The target was a GST C-terminal domain-containing protein from Brassicaceae.

Its sequence: MQWFPALRAAAITKSEDAKAKGMEEVEEGLLRLEEAFVALSKGKPFFGGEDIGLMDICFGSFLVLLKAREKLKGEKLLDESKTPSLCKWADEYLSDDTVKNVVPNVDKIAEFIGELEVKGQS

The starting nanobody, numbered sequentially along the chain: QVQLQESGGGLVQAGGSLRLSCAASAALDSSYWTGWYRQAPGKERAAAAAAHGGLQVFAADSVKGRFTISRDNAKNTVYLQMNSLKPEDTAVYYCAAHNPDEIPVLYWGQGTQVTVSS

The predicted pose of the binder on its target:
Amino acid sequence: MQWFPALRAAAITKSEDAKAKGMEEVEEGLLRLEEAFVALSKGKPFFGGEDIGLMDICFGSFLVLLKAREKLKGEKLLDESKTPSLCKWADEYLSDDTVKNVVPNVDKIAEFIGELEVKGQS
Amino acid sequence: QVQLQESGGGLVQAGGSLRLSCAASAALDSSYWTGWYRQAPGKERAAAAAAHGGLQVFAADSVKGRFTISRDNAKNTVYLQMNSLKPEDTAVYYCAAHNPDEIPVLYWGQGTQVTVSS
Repeated sequence: MQWFPALRAAAITKSEDAKAKGMEEVEEGLLRLEEAFVALSKGKPFFGGEDIGLMDICFGSFLVLLKAREKLKGEKLLDESKTPSLCKWADEYLSDDTVKNVVPNVDKIAEFIGELEVKGQS
Repeated sequence: QVQLQESGGGLVQAGGSLRLSCAASAALDSSYWTGWYRQAPGKERAAAAAAHGGLQVFAADSVKGRFTISRDNAKNTVYLQMNSLKPEDTAVYYCAAHNPDEIPVLYWGQGTQVTVSS
């Protein structure tokens, strides 16, 4: 899965060309993940089916950084027109009682990332 | 491709402890996510505990504080230490592994029965 490394690289680069290319890789990776989710979930809320499973925990750990970037940059990385099932999955995962205590706060992560980018520009 | 084989299941009295082992056919490098699922009679298979890089990152509320997942890289083996066992922990326990750098697929073991008597 290449979209998470591409997202991190795009967040820290100062080159607009490299950033744009990294974001294209993120989109392509999310489209492939959408296809896998549809095939694996078989209409249920999670990769694990009715309940959170190992793949949900794995991809959920990356989801927080993705959502923080969306908030910080005003970008739409999980776009309902392109990845509707992942969008629904993200809402189900982040609202699930079993993960609320282990999921970092998206707002605080966005603030932290924003502070790093300001320091890197100065 | 990784093959997983569980062992260590059996019959244990409530309040007792049991350690499950999961031998992997190939090295599970630091990118692997590993976990233990269980399927109780009449229920769906559900994740009980998960780890990444040898550190536990998830435990279901029903086992939190009682079950601990760990890994021995030298033996390519994942463990589930189960303490303070209850009759409701009776299930077939399955080892699972996922590498996010590969296609989205879970590797499964064949399962080991744990029965907790009252």

Every structure and every change in binding was predicted by computation, and none was measured.

Let's begin with L106F, in the binder's CDR3, where Leu106 rested against target Leu54 and Met55. The predicted outcome was a large loss of affinity, so the starting design remained the parent sequence. The variant could not be placed reliably on the target, perhaps because the ring needed more room than leucine had.

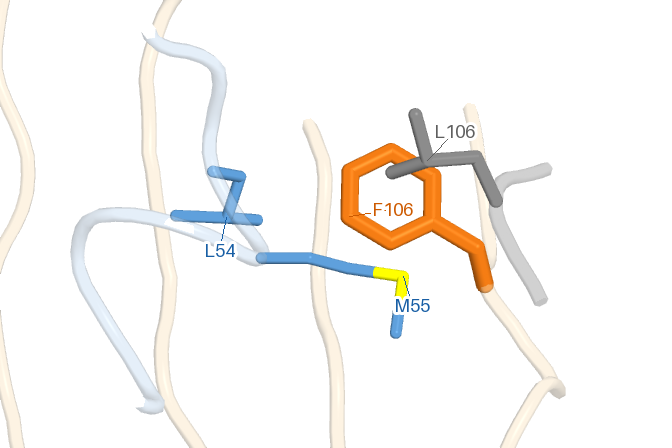
L106F beside target Leu54 and Met55, with the old side chain gray, the new one orange and target residues blue. In every panel, a dashed line is a polar contact in that particular model; the text goes by what most predictions agree on, which may be fewer bonds.

The next step combined V57W in CDR2 with H98Y, P100G and P104E in CDR3. Val57 grazed target Ile57 and Val102, His98 met Met55, Cys58 and Phe59, Pro100 touched Cys58, and Pro104 touched Met1 and Ala36. Predicted binding held, and the parent sequence stayed. Trp57 reached target Ser61 and Tyr98 added Leu54, while Gly100 and Glu104 made only faint contact. Gains and losses may have cancelled.

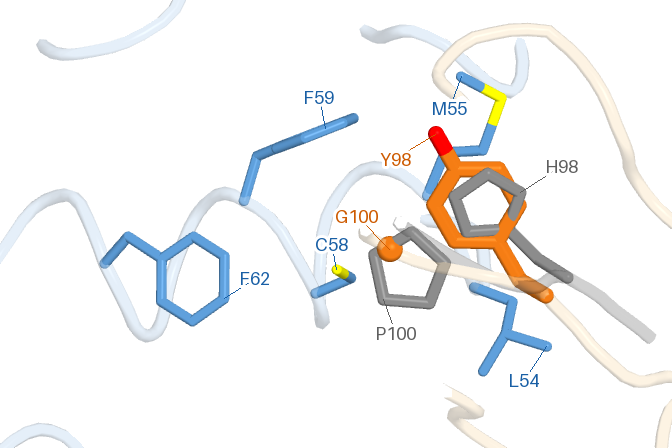
H98Y and P100G with target Leu54, Met55, Cys58, Phe59 and Phe62.

Then came H98W alone, replacing the histidine that lay against target Met55, Cys58 and Phe59. Computed binding deteriorated sharply versus the parent sequence. No trustworthy bound arrangement emerged. Tyrosine had been tolerated here alongside other mutations, so tryptophan's larger double ring may have exceeded the space.

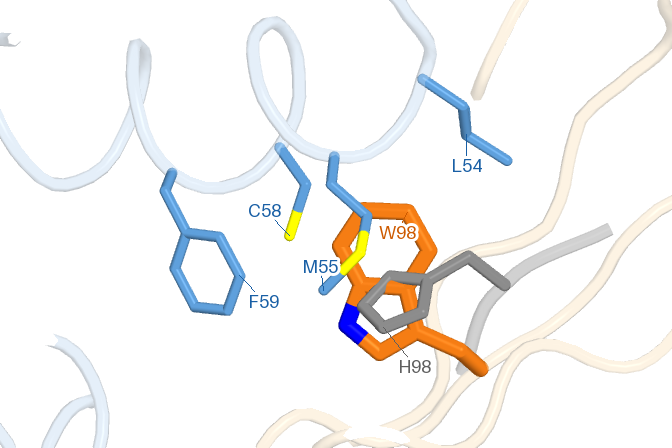
H98W with target Leu54, Met55, Cys58 and Phe59.

Step four brought W33P, F58L, D101E and P104I. Trp33, in CDR1, covered target Leu54, Ile57 and Cys58, and Phe58, in CDR2, met Ile57. Asp101 brushed target Met1, and Pro104 touched Met1 and Ala36. This binder was predicted to underperform the parent sequence. Leu58 added target Ile52, Glu101 made a backbone hydrogen bond to Met1, and Ile104 shifted to Leu40, but Pro33 kept only Cys58. Losing tryptophan's broad face plausibly outweighed the gains, though that mutation was not isolated.

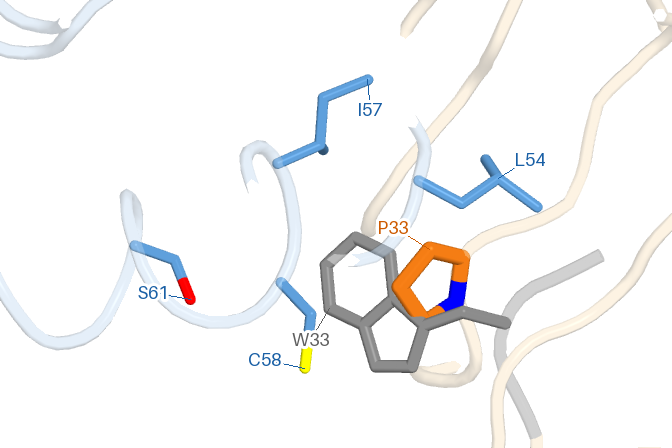
W33P with target Leu54, Ile57, Cys58 and Ser61.

A96M, P100K, D101A and L106F all fell in CDR3. Ala96 and Asp101 skimmed target Leu54 and Met1 respectively, Pro100 met Cys58, and Leu106 met Leu54 and Met55. Modelled target engagement was greatly reduced. There was no dependable structure to inspect, but L106F had been damaging alone and could have sufficed here.

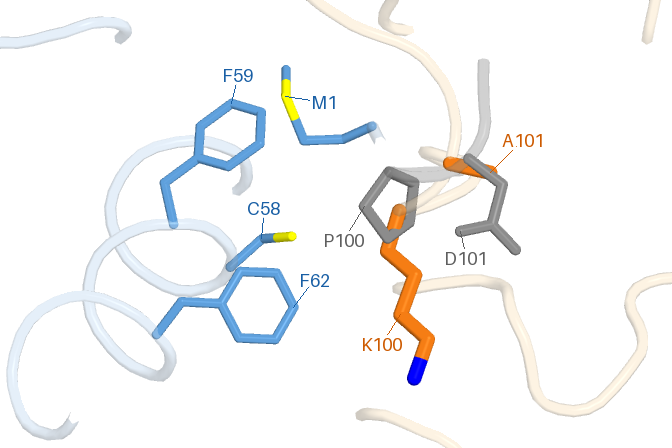
P100K and D101A, laid onto the parent sequence's pose, with target Met1, Cys58, Phe59 and Phe62.

Step six was P100Q, at the proline touching target Cys58. The prediction was a gain of affinity, and this became the parent sequence. Gln100 lay against target Phe62, and binder Pro104 picked up Phe59, although framework Tyr37 lost target Gly53. The longer side chain probably offered extra reach, and removing proline may have let the loop settle differently.

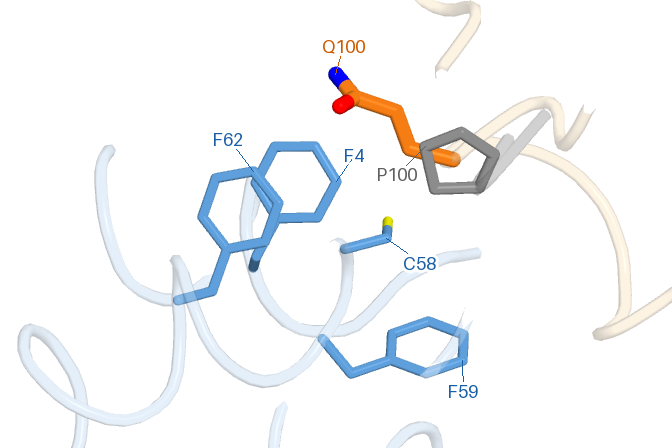
P100Q with target Phe4, Cys58, Phe59 and Phe62.

On that background came W33F, F58Y, Q100I and V105K. Trp33 now spanned target Leu54, Ile57, Cys58 and Ser61, Phe58 met Ile52 and Ile57, Gln100 met Phe62, and Val105 grazed Met55. The computed consequence was much worse binding. Phe33 lost target Ser61 and Tyr58 lost Ile52, while Ile100 added Cys58 and Lys105 stayed peripheral. Thinner aromatic coverage may have contributed, but these modest changes hardly explained so large a drop.

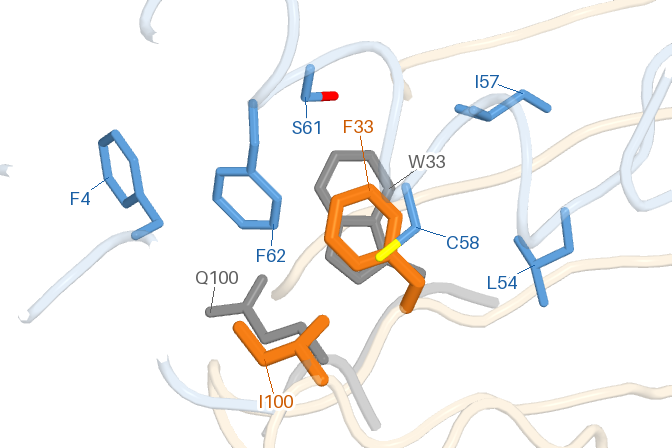
W33F and Q100I with target Leu54, Ile57, Cys58, Ser61 and Phe62.

Step eight combined W33Y, F58L, A96S and D101N. The two aromatics began with those same contacts, while Ala96 and Asp101 lightly touched target Leu54 and Gln2 respectively. Predicted binding deteriorated versus the parent sequence. Tyr33 hydrogen-bonded to target Ser61, Leu58 added Gly53, and binder Glu44 formed a salt bridge with target Lys44. Ser96 and Asn101 remained marginal, and Gln100 lost target Phe62. The new polar links apparently did not compensate for that loss or for the smaller side chains.

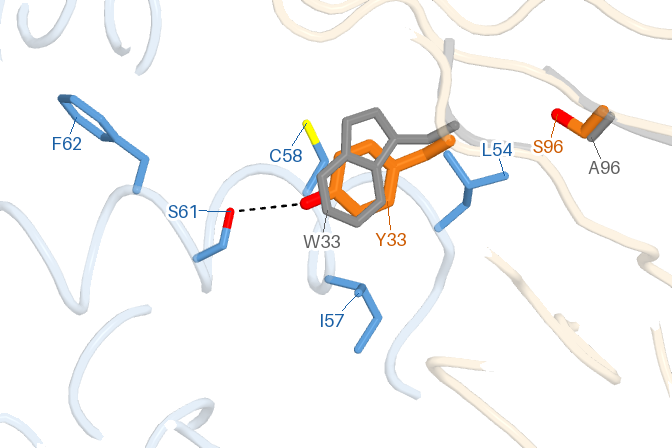
W33Y and A96S with target Leu54, Ile57, Cys58, Ser61 and Phe62.

Now consider D101N by itself, removing the charge from a residue that just reached target Gln2. The binder carrying it matched the parent sequence in predicted binding and was not kept. Asn101 only brushed target Met1, suggesting that this charge mattered little.

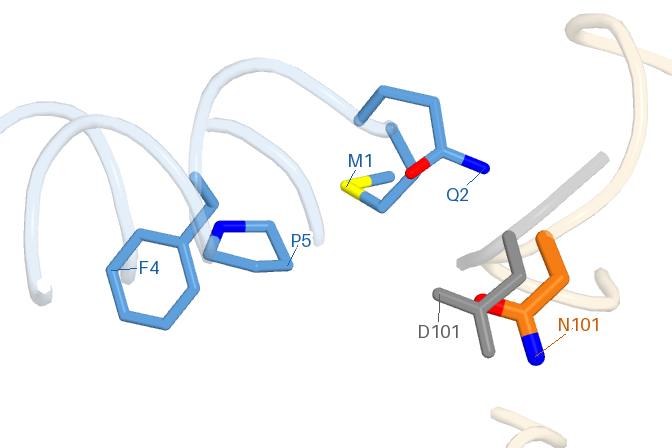
D101N with target Met1, Gln2, Phe4 and Pro5.

Step ten, F58W, enlarged the CDR2 ring lying against target Ile52 and Ile57. Modelled target engagement improved, and the mutation joined P100Q in the parent sequence. Trp58 kept both isoleucines and added packing and a hydrogen bond with target Thr98. An indole offers a wider hydrophobic face and an NH donor, which likely suited this mix of greasy and polar neighbours.

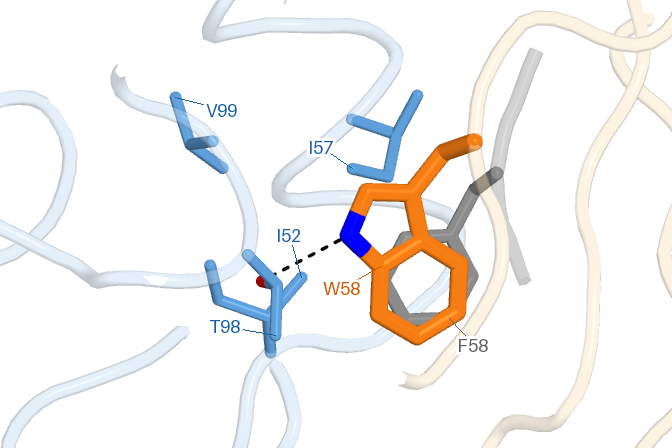
F58W with target Ile52, Ile57, Thr98 and Val99.

Next door, V57A trimmed a binder valine that made glancing contact with target Ile57. The predicted outcome was essentially no change in affinity, and valine stayed. Alanine touched the same residue just as lightly, so this side chain probably contributed little.

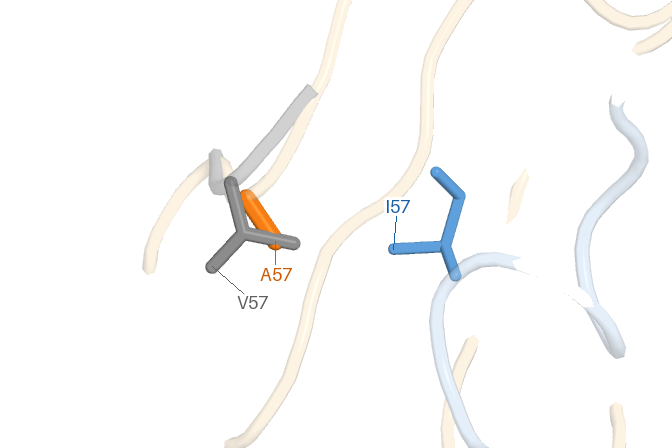
V57A with target Ile57.

Step twelve introduced G35A, A50E, D101M and L106F. Gly35 in CDR1 skimmed target Leu54, and Ala50 in CDR2 sat against Ile57. Asp101 now shared a backbone hydrogen bond with target Met1, and Leu106 met Leu54 and Met55. In the calculation, binding worsened greatly, with no convincing placement of the binder. L106F was again a suspect, although putting glutamate against a hydrophobic isoleucine could also have been costly.

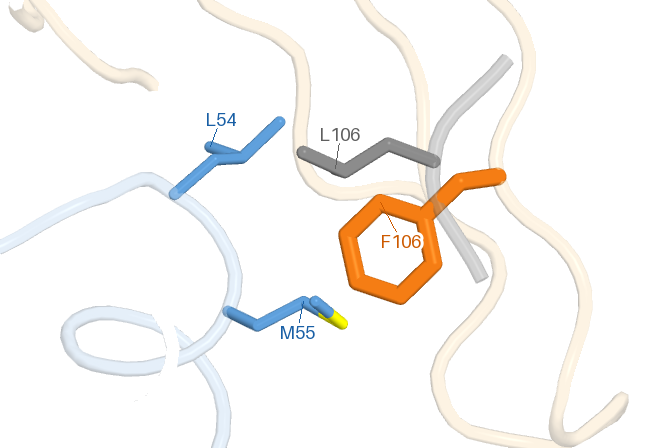
L106F, laid onto the parent sequence's pose, with target Leu54 and Met55.

P104L then replaced the proline touching target Met1, Ala36 and Phe59. Predicted binding held steady, and the parent sequence was retained. Leu104 met target Ala36 and Leu40, and its neighbours gained some packing, but Asp101 lost its hydrogen bond and Leu106 lost target Met55. It looked like an even trade.

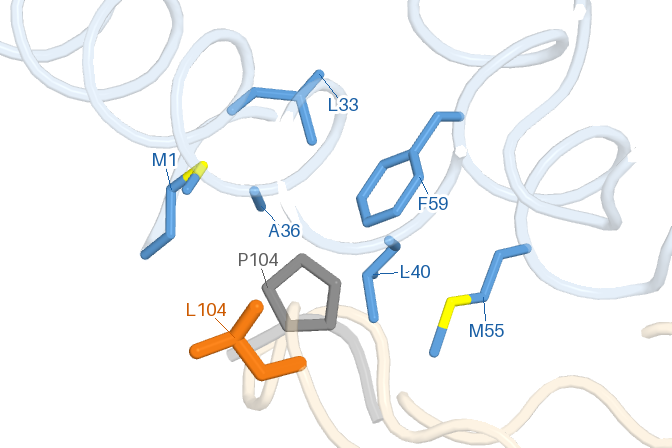
P104L with target Met1, Leu33, Ala36, Leu40, Met55 and Phe59.

Step fourteen changed CDR3 with D101N, I103L, P104Y and V105E. Asp101 had its backbone bond to target Met1, Ile103 had no consistent partner, Pro104 touched Met1, Ala36 and Phe59, and Val105 grazed Met55. This binder was predicted to outperform the parent sequence and replaced it. Leu103 nestled among target Met1, Arg32, Leu33 and Phe59, Tyr104 covered Ala36 and Leu40, and Asn101 met Gln2, while Glu105 made no lasting contact. Broader hydrophobic packing was the likely reason, though no single mutation could take the credit.

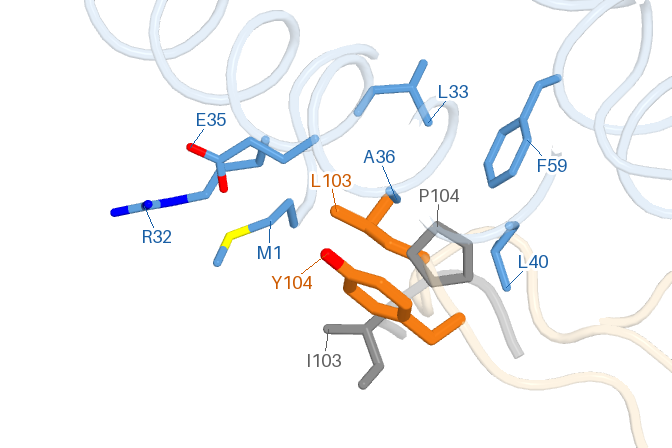
P104Y and I103L with target Met1, Arg32, Leu33, Ala36, Leu40 and Phe59.

W58D followed, exchanging the tryptophan that contacted target Ile52, Ile57 and Thr98. Computed target engagement was reduced relative to the parent sequence. Asp58 scarcely reached target Thr98, the hydrogen bond was gone, and binder Leu103 slipped off target Leu33 and Phe59. A short, charged side chain presumably could not cover the isoleucines.

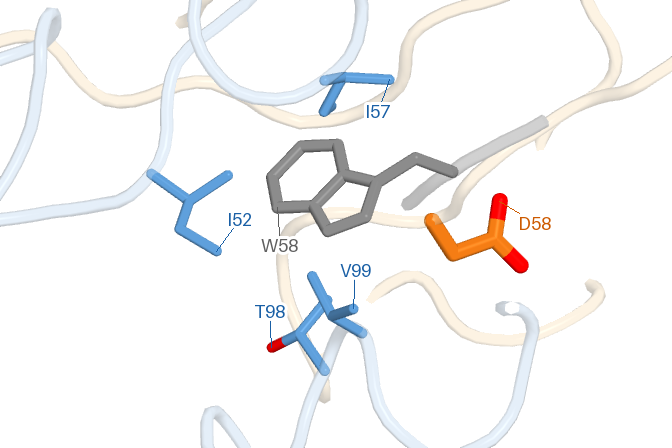
W58D with target Ile52, Ile57, Thr98 and Val99.

Step sixteen combined W33Y, G35F, H98F and L103I. Trp33 covered target Leu54, Ile57, Cys58 and Ser61, and Gly35 brushed Leu54. His98 met target Leu54, Met55, Cys58 and Phe59, while Leu103 met Met1, Arg32, Leu33 and Phe59. The prediction was a large loss of affinity. No reliable complex emerged, so crowding from a ring in place of glycine was only one possible cause.

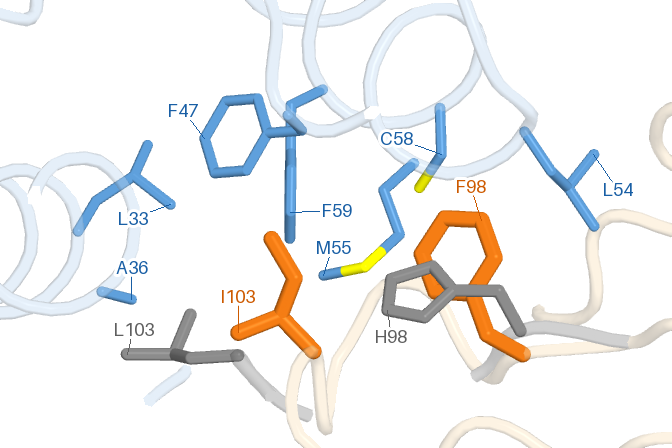
L103I and H98F, laid onto the parent sequence's pose, with target Leu33, Leu54, Met55, Cys58 and Phe59.

The best design was therefore the one from step fourteen, carrying F58W, P100Q, D101N, I103L, P104Y and V105E. It was predicted to bind far better than the start, through a confidently modelled interface.

Its sequence: QVQLQESGGGLVQAGGSLRLSCAASAALDSSYWTGWYRQAPGKERAAAAAAHGGLQVWAADSVKGRFTISRDNAKNTVYLQMNSLKPEDTAVYYCAAHNQNELYELYWGQGTQVTVSS

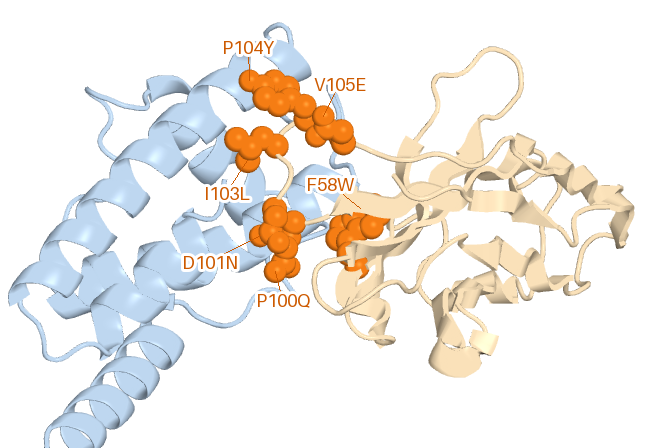
The whole final complex, with the target pale blue, the binder pale orange and side chains that differ from the start as orange spheres.

So what did this target want? The predictions favored hydrophobic coverage of its helix from Leu54 to Phe62. On the binder, that meant a broad Trp33, a small Ala50, a moderately sized ring at His98, Leu106, and Tyr37 hydrogen-bonding to the backbone of target Leu54. Gains came from extending that footprint: glutamine at binder position 100 toward target Phe62, tryptophan at 58 across target Ile52, Ile57 and Thr98, and, as part of a group, Leu103 and Tyr104 along the target's Arg32 to Leu40 stretch.

Binder positions 57 and 101 were more forgiving. The predictions argued against phenylalanine at 106, tryptophan at 98 and aspartate at 58. They also favored keeping Trp33, though it was only ever replaced alongside other mutations.